# Designing an antibody Fv against an SMI1/KNR4 family protein

The target, an SMI1/KNR4 family protein from Gemmata obscuriglobus: MAVQVSCPFGHRRAQGVQSLEEVETWLGRPLPEPYRSFLAGTAVSFLAANGRTLVYGRTAVMERNDTHESRAYCPGHLMIGDNSGGVALVLSLADGQVHSVGMGAMTPDCFEPVAQSFAAWQAAGFLCAE

The starting Fv, with heavy chain (HC) and light chain (LC) each numbered sequentially: VH: EVQLQESGAELMKPGASVKISCKATGYTYTDIFLEWIKQRPGHSLEWIGEIYLLLSYGYYNEKVKGKVTFTADASSNTAYMQLSSLTSEDSAVYYCARPLRKNSYWGQGTTLTVSS VL: DIELTQSPATLSVTPGDSVSLSCRASQSIANRVHWYQQKSHESPRLLIKYVSESLSGIPSRFSGSGSGTDFTLSINSVETEDFGVYFCQQGFQFSPTFGGGTKLDIK

Co-folded model of the target and the binder:
């Protein structure tokens, strides 16, 4: 069980938290491991220990990707976090690599490598693009 | 039903600071993002930025860094926008909103007037 | 920044007329164009997102079209409730920008 930040609505907020099945239905395919298991344990977004990366929970991952239309501009990739300064972290659904991309010019042509896998990105403390 | 209630109109002098609030009600989930939009008469609408309320995590238009600070009180679901070093160019209506949802949600606007 | 130029600045029409409002971007913005209506003393209201996706409850007389740099909001038969200002917005950049608006006015 994760220790949660106090919710302003108390226990009612858990009713609005999206299930993993809802994320996969929204995505139209299964999430790759180990990201799927990570999301299974991550209901709400959190700020990484580096103080810069917002790592998306289940609800935010759908909202952020829909808001930025990342699935249309970066097919086969999913926004999984951002640095609040216009840089997104995207996960390749095919090979699990993590890249960064400017949120104003989202296209695979502008990807910069960040980690070879979600597990490596997590182990490195959810690094932002440099 | 989601509702966004903003604080009342402000009359300020140049050089002062002001804090505008936006209280969100009717949300059924914890991941709340709210946007701030400026509307000056005779000028384009301007996106100021966005805040993730739970963590006070702000997304800023580059043009307003140093001018604007976002904060939030997650226990009351209230977002705040502070504007510093006010000038007449800050006179505008300021909206909090979620404009790209299936039912776009807008506050009623806060009119800020900055005059000598 | 991507600039959006709306024309005309004001469009005076009689109810029943069909009109087209232009939004031109300084560079290609794909389909990331949204249209808002703002009536006097009201907050803006989203009408159409992603060029042509009407929101629920928006009258069918409103439609959007375009691609790349040139976008159009069409009102098939203007009704008295349609008078107000219409804004286009690009969502292609991190910091979205708005056009200057077209005021739809009664002739």
């Amino acid at each position: 069980m994760a220790v949660q930040v106090s919710c302003p609505f108390g226990h009612r907020r858990a009713q609005g938290v999206q299930s993993l099945e809802e994320v996969e239905t929204w995505l139209g395919r299964p999430l790759p491991e180990p990201y799927r298991s990570f999301l299974a344990g991550t209901a709400v977004s959190f700020l990484a220990a580096n103080g810069r990366t917002l790592v998306y929970g289940r609800t935010a991952v759908m909202e952020r990707n829909d808001t930025h239309e990342s699935r249309a501009y970066c097919p086969g990739h999913l926004m999984i976090g951002d640095n609040s300064g216009g840089v997104a972290l995207v996960l390749s659904l095919a090979d699990g690599q993590v890249h960064s991309v400017g949120m104003g010019a989202m296209t695979p042509d502008c990807f910069e490598p960040v980690a070879q896998s979600f597990a490596a990105w997590q182990a490195a403390g959810f690094l932002c693009a440099e | 039903e989601v509702q966004l209630q903003e604080s009342g109109a402000e009359l300020m002098k140049p050089g002062a600071s002001v804090k505008i609030s936006c209280k969100a009600t009717g949300y059924t989930y914890t991941d709340i993002f709210l946007e701030w939009i400026k509307q000056r008469p005779g000028h384009s609408l301007e996106w100021i930025g966005e805040i993730y309320l739970l963590l006070s995590y702000g997304y800023y238009n580059e043009k307003v860094k140093g001018k604007v600070t976002f904060t939030a009180d997650a226990s009351s679901n209230t977002a705040y926008m502070q504007l510093s070093s006010l000038t007449s160019e800050d006179s505008a209506v300021y909206y909090c909103a979620r404009p790209l949802r299936k039912n776009s949600y807008w506050g009623q606007g806060t009119t800020l007037t900055v005059s000598s | 920044d991507i600039e959006l130029t709306q024309s005309p600045a004001t469009l005076s029409v009689t109810p029943g007329d069909s009109v087209s409002l232009s939004c031109r971007a300084s560079q290609s913005i794909a389909n990331r164009v949204h249209w808002y209506q703002q009536k006097s003393h009201e907050s803006p209201r989203l009408l159409i997102k992603y060029v042509s996706e009407s929101l629920s409850g928006i009258p069918s007389r409103f439609s959007g079209s375009g691609s790349g740099t040139d976008f159009t909001l069409s009102i098939n038969s203007v009704e008295t409730e349609d008078f107000g200002v219409y804004f286009c917005q690009q969502g292609f950049q991190f910091s979205p920008t708005f056009g200057g608006g077209t005021k739809l006015d009664i002739k």

Every structure and outcome here is a computed prediction, with no laboratory measurement behind it.

## Trial 1

What does HC Y52->H + LC A30->G do to the starting design?

Prediction: The pair scores far below the parent. In CDR-H2, HC Y52 rests against target S45 and L54, whereas LC A30 has no stable contact. The variant cannot be placed reliably on the target, so neither swap can be singled out.

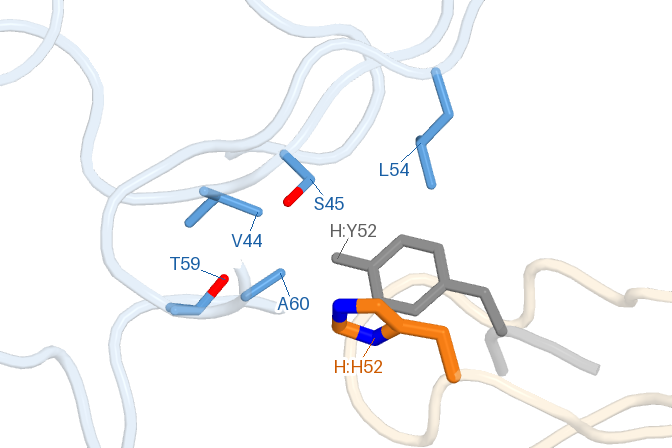
HC Y52->H near target S45 and L54, with the old side chain gray, the new one orange and target residues blue. Only one of the repeated predictions is pictured each time, with dashes for its possible hydrogen bonds; the text follows the consensus of the predictions, so the two can differ.

## Trial 2

How does HC F33->Y + LC Y50->I fare?

Prediction: It is expected to weaken binding greatly. In the parent, HC F33 of CDR-H1 lies against target A60, E63 and R64, and LC Y50 of CDR-L2 against target E69. With the variant's pose uncertain, the added hydroxyl and the lost ring both remain suspects.

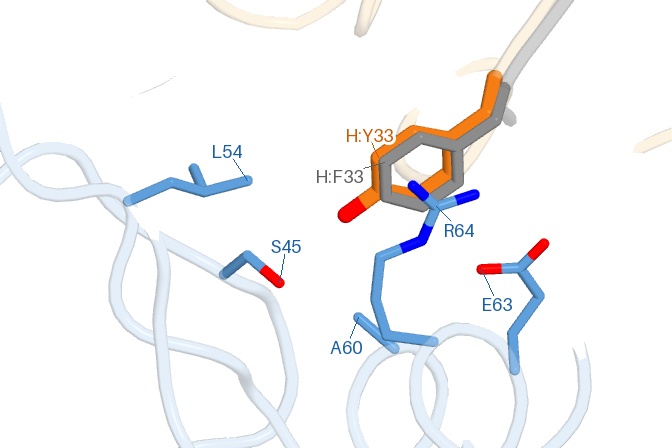
HC F33->Y laid onto the parent's pose, near target A60, E63 and R64.

## Trial 3

What about HC F33->W + HC Y57->R?

Prediction: These swaps are predicted to strengthen binding. HC W33 keeps the phenylalanine's contacts and also reaches target L54. In CDR-H2, HC R57 gives up the tyrosine's packing on target L47 and L54, retains a hydrogen bond to the target R52 backbone, and bonds to the side chain of target S84 instead of its backbone.

The larger ring may take over covering target L54, though neither swap is tested alone. Both enter the new parent.

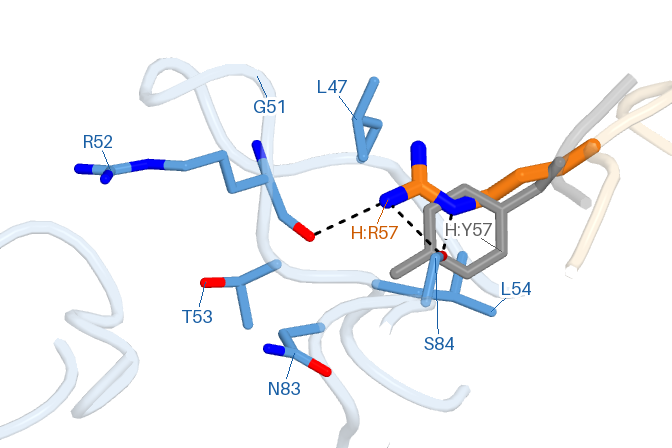
HC Y57->R near target L47, R52, L54 and S84.

## Trial 4

What follows from HC T28->S + HC R98->K + HC P99->L + LC F94->Y?

Prediction: The variant scores far above the parent. In CDR-L3, LC F94 lies on target G85 and G86, while the tyrosine spans target H68, G86 and M103. In CDR-H3, HC K98 preserves the salt bridge to target E63, but loses a hydrogen bond to target T67 and sits near the like charge of target R64.

HC S28 drops the threonine's faint contacts, and HC 99 has no lasting contact either way. The tyrosine's wider reach may help, but credit belongs to the group, and all four carry forward.

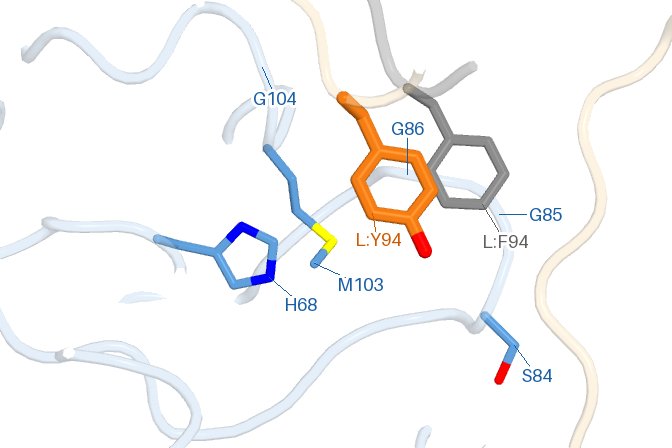
LC F94->Y near target H68, G86 and M103.

## Trial 5

Where does HC Y52->H + LC V51->A leave the design?

Prediction: It is predicted to be strongly deleterious. HC Y52 hydrogen-bonds to target S45 and packs against target S45 and L54; the histidine holds neither. The pose shifts, separating HC D31 from target T59 and A60, and HC W33 from target E63. LC 51 makes no consistent contact before or after.

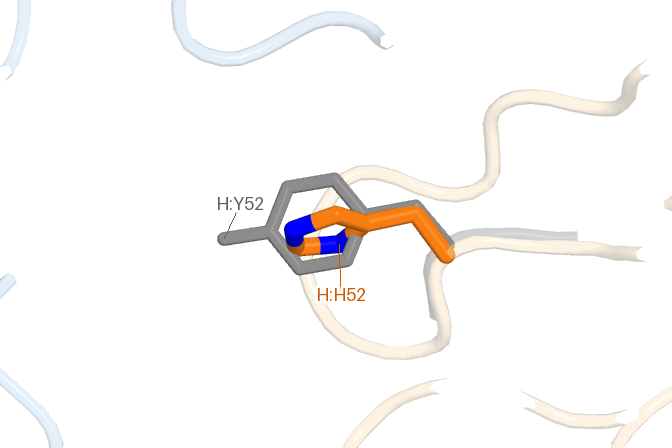
HC Y52->H, with the parent laid onto the variant's pose.

## Trial 6

And HC Y52->H by itself?

Prediction: Alone, it scores far below the parent. Histidine reaches target L54 but not S45, the binder moves, and HC D31 again leaves target T59 and A60. This swap is therefore sufficient for a large loss, probably because the shorter ring cannot supply tyrosine's packing and hydrogen bond together.

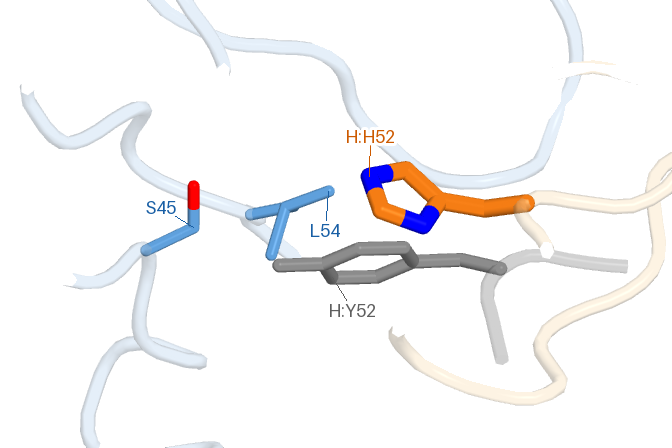
HC Y52->H beside target S45 and L54.

## Trial 7

What is the effect of HC L54->G + LC Q93->R?

Prediction: The pair is predicted to weaken binding. HC L54 in CDR-H2 lies against target V44, a hydrophobic contact that glycine loses. LC 93 in CDR-L3 only grazes target G104 as either residue. The missing leucine is the more visible explanation, though the arginine may contribute.

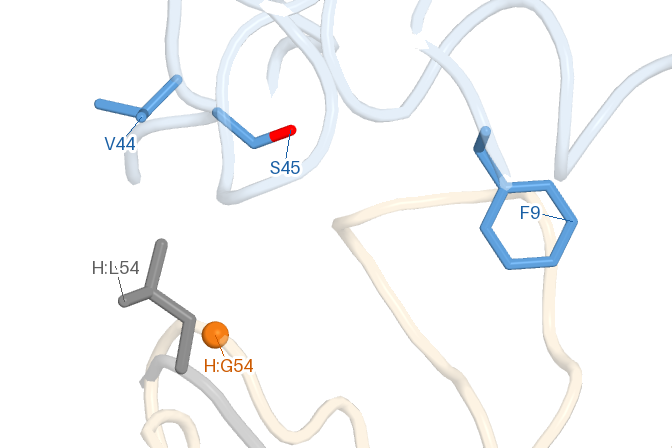
HC L54->G near target F9, V44 and S45.

## Trial 8

What happens with LC G91->I in CDR-L3?

Prediction: This swap is predicted to be beneficial, and it joins the parent. Glycine brushes target G104, and isoleucine brushes both G104 and A105. LC R32 leaves target Y73 and gains a hydrogen bond to the target A105 backbone, while HC E50 loses its salt bridge to target R64.

Such light direct contact suggests an indirect benefit, perhaps from a branched side chain restricting a flexible loop.

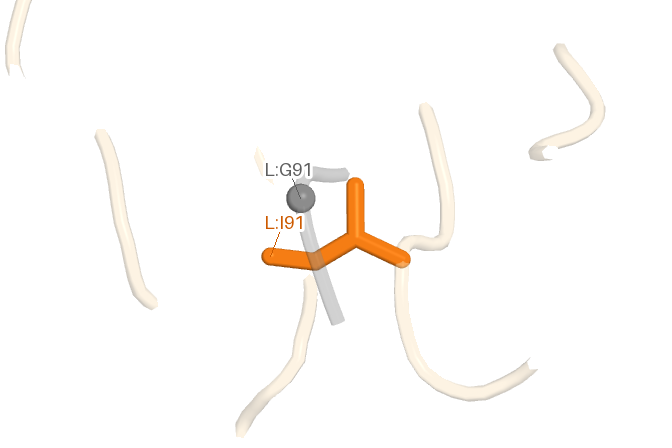
Close-up of LC G91->I.

## Trial 9

How does HC L54->V + HC Y59->L compare?

Prediction: It scores below the parent. In CDR-H2, HC Y59 hydrogen-bonds to target D82 and packs on D82 and S84; leucine, lacking a hydroxyl, retains only S84. HC V54, like the leucine before it, skims target V44, and also brushes target Q15.

LC R32 gains contact with target G104, but LC F92 loses its backbone bond to target A105 and LC Y94 leaves target M103. The lost bond to D82 is a plausible cost, though it is not isolated.

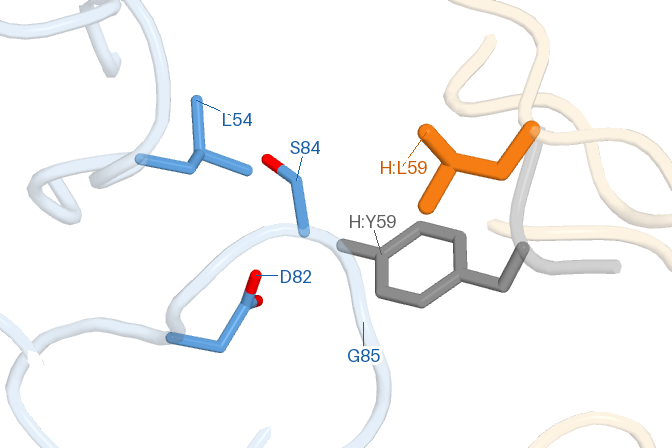
HC Y59->L near target D82 and S84.

## Trial 10

What comes of LC Y50->V + LC Q93->T?

Prediction: The combination is predicted to be neutral, so the parent stays. LC Y50 hydrogen-bonds to target E69 and packs on E69 and Y73, while valine only grazes Y73. LC 93 remains at the fringe of target G104. HC E50 regains target R64 and LC R32 regains target Y73, which may offset the loss.

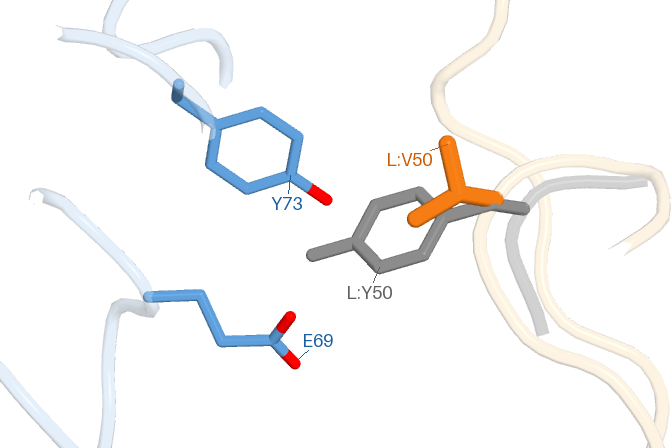
LC Y50->V near target E69 and Y73.

## Trial 11

What does HC Y29->T + HC W33->F + HC R101->L + LC Y94->F bring?

Prediction: A large weakening of binding is expected. In CDR-H1, HC Y29 packs on target M62, E63 and D66 and hydrogen-bonds to D66; threonine touches target T59 instead. HC F33 keeps target R64 and picks up L54, but loses A60 and E63. LC F94 trades target G86 and M103 for H68, and HC L101 loses a faint contact with target D66.

The pose shifts, and despite some new contacts, hydrogen bonds to target S45 and T59 break. Reduced aromatic coverage of the target helix may matter, but the swaps cannot be separated.

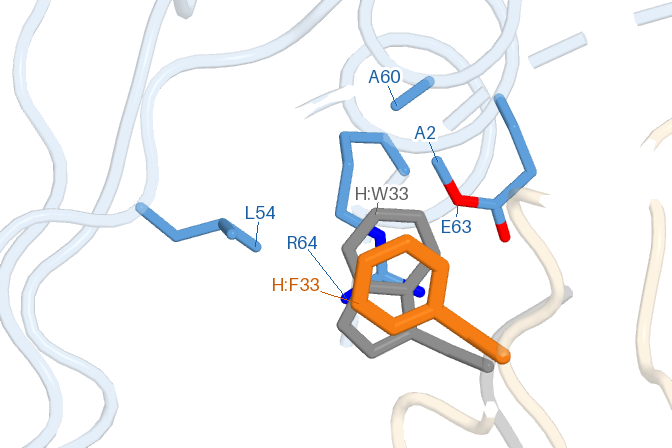
HC W33->F near target L54, A60, E63 and R64.

## Trial 12

How does HC Y52->T fare?

Prediction: It is predicted to be deleterious. Threonine holds neither target S45 nor L54. The binder shifts, loosening HC D31 from target T59 and A60, and HC R57 from target L47. As with histidine, a polar group on a shorter side chain seems unable to replace tyrosine's long ring and hydroxyl.

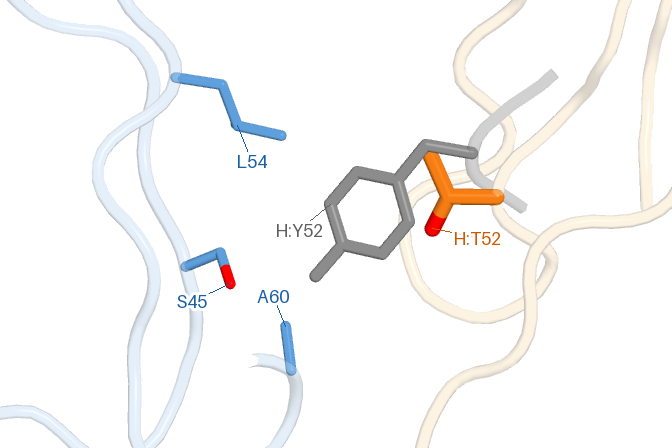
HC Y52->T near target S45, L54 and A60.

## Trial 13

What about HC L54->I + LC Y50->F?

Prediction: This pair scores below the parent. LC F50 stays on target Y73 but loses E69, and HC I54 grazes target V44 as leucine does. The hydrogen bond from LC R32 moves from the backbone of target A105 to that of M106. Since trial 10 tolerates losing E69 at this position, isoleucine may be responsible, but the contacts do not settle it.

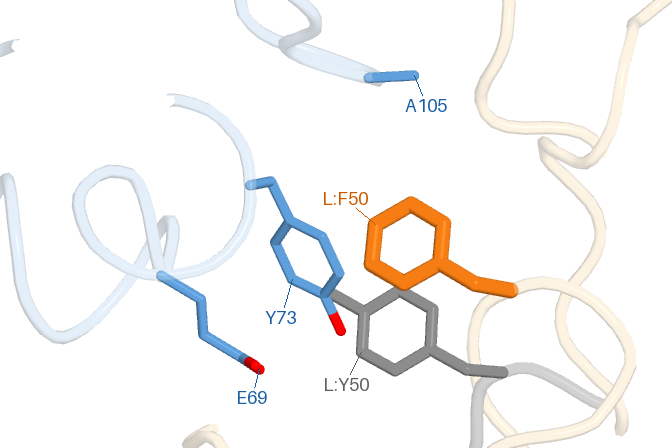
LC Y50->F near target E69, Y73 and A105.

## Trial 14

What does HC L54->A do alone?

Prediction: It is predicted to weaken binding. Alanine loses the light touch on target V44, and LC R32 again switches from target A105 to M106. Valine and isoleucine keep that touch yet also appear in lower-scoring pairs, so leucine's shape or its influence on the loop may matter more than the contact itself.

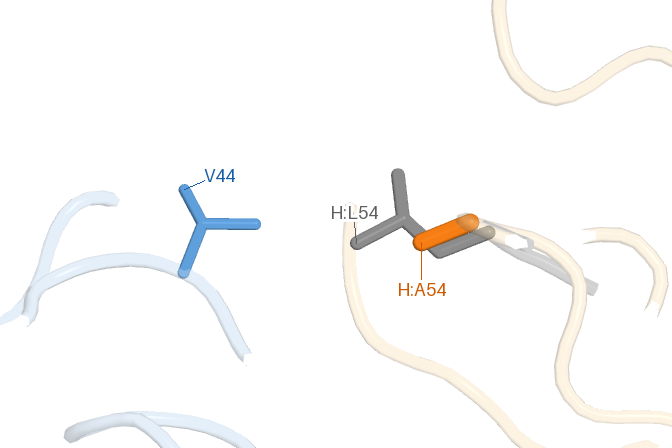
HC L54->A beside target V44.

## Trial 15

What results from HC T30->N + HC D31->R + HC R57->Y + LC Y94->K?

Prediction: The variant scores far below the parent. In the parent's CDR-H1, HC T30 hydrogen-bonds to target Q18 and the G16 backbone, and HC D31 to target T59. HC R57 bonds to target S84 and the G51 backbone, while LC Y94 covers target G86 and M103.

No dependable pose emerges. Reversing a charge and removing the LC ring could each be costly, but their shares are unknown.

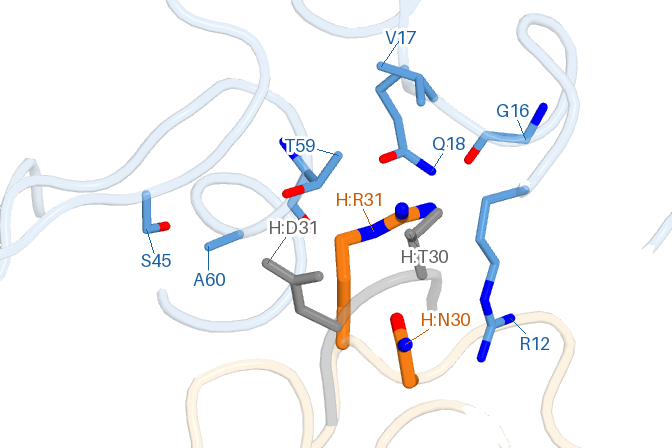
HC T30->N + HC D31->R laid onto the parent's pose, near target G16, Q18, T59 and A60.

## The final design

The best design comes from trial 8 and scores far above the start, with a confidently predicted interface. It carries HC T28->S + HC F33->W + HC Y57->R + HC R98->K + HC P99->L + LC G91->I + LC F94->Y.

Its sequence: VH: EVQLQESGAELMKPGASVKISCKATGYSYTDIWLEWIKQRPGHSLEWIGEIYLLLSRGYYNEKVKGKVTFTADASSNTAYMQLSSLTSEDSAVYYCAKLLRKNSYWGQGTTLTVSS VL: DIELTQSPATLSVTPGDSVSLSCRASQSIANRVHWYQQKSHESPRLLIKYVSESLSGIPSRFSGSGSGTDFTLSINSVETEDFGVYFCQQIFQYSPTFGGGTKLDIK

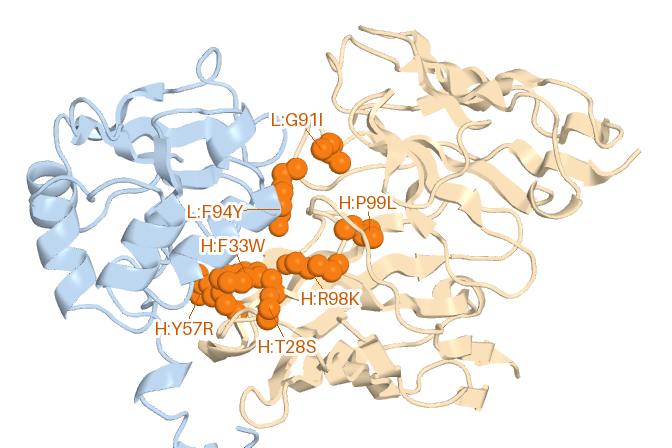
The final complex, with the target pale blue, the binder pale orange and side chains that differ from the start as orange spheres.

## What this target wants from a binder

The predictions most clearly favor tyrosine at HC 52, against target S45 and L54, leucine at HC 54 near target V44, and isoleucine over glycine at LC 91. Each is supported by a single-swap comparison.

With less direct evidence, they favor large aromatics at HC Y29 and W33 along the target helix around E63, with a positive side chain at HC 98 to pair with E63. Hydrogen-bonding side chains suit the neighboring surfaces: HC T30 at target Q18, HC D31 at T59, HC R57 at S84 and HC Y59 at D82. LC Y94 covers target G86 and M103, while LC R32 and F92 bond to the target A105 backbone. LC 50 and 93 appear more tolerant, at least when changed together.

The predictions argue against shortening HC 52, replacing HC L54, or stripping several ring contacts and hydrogen bonds at once.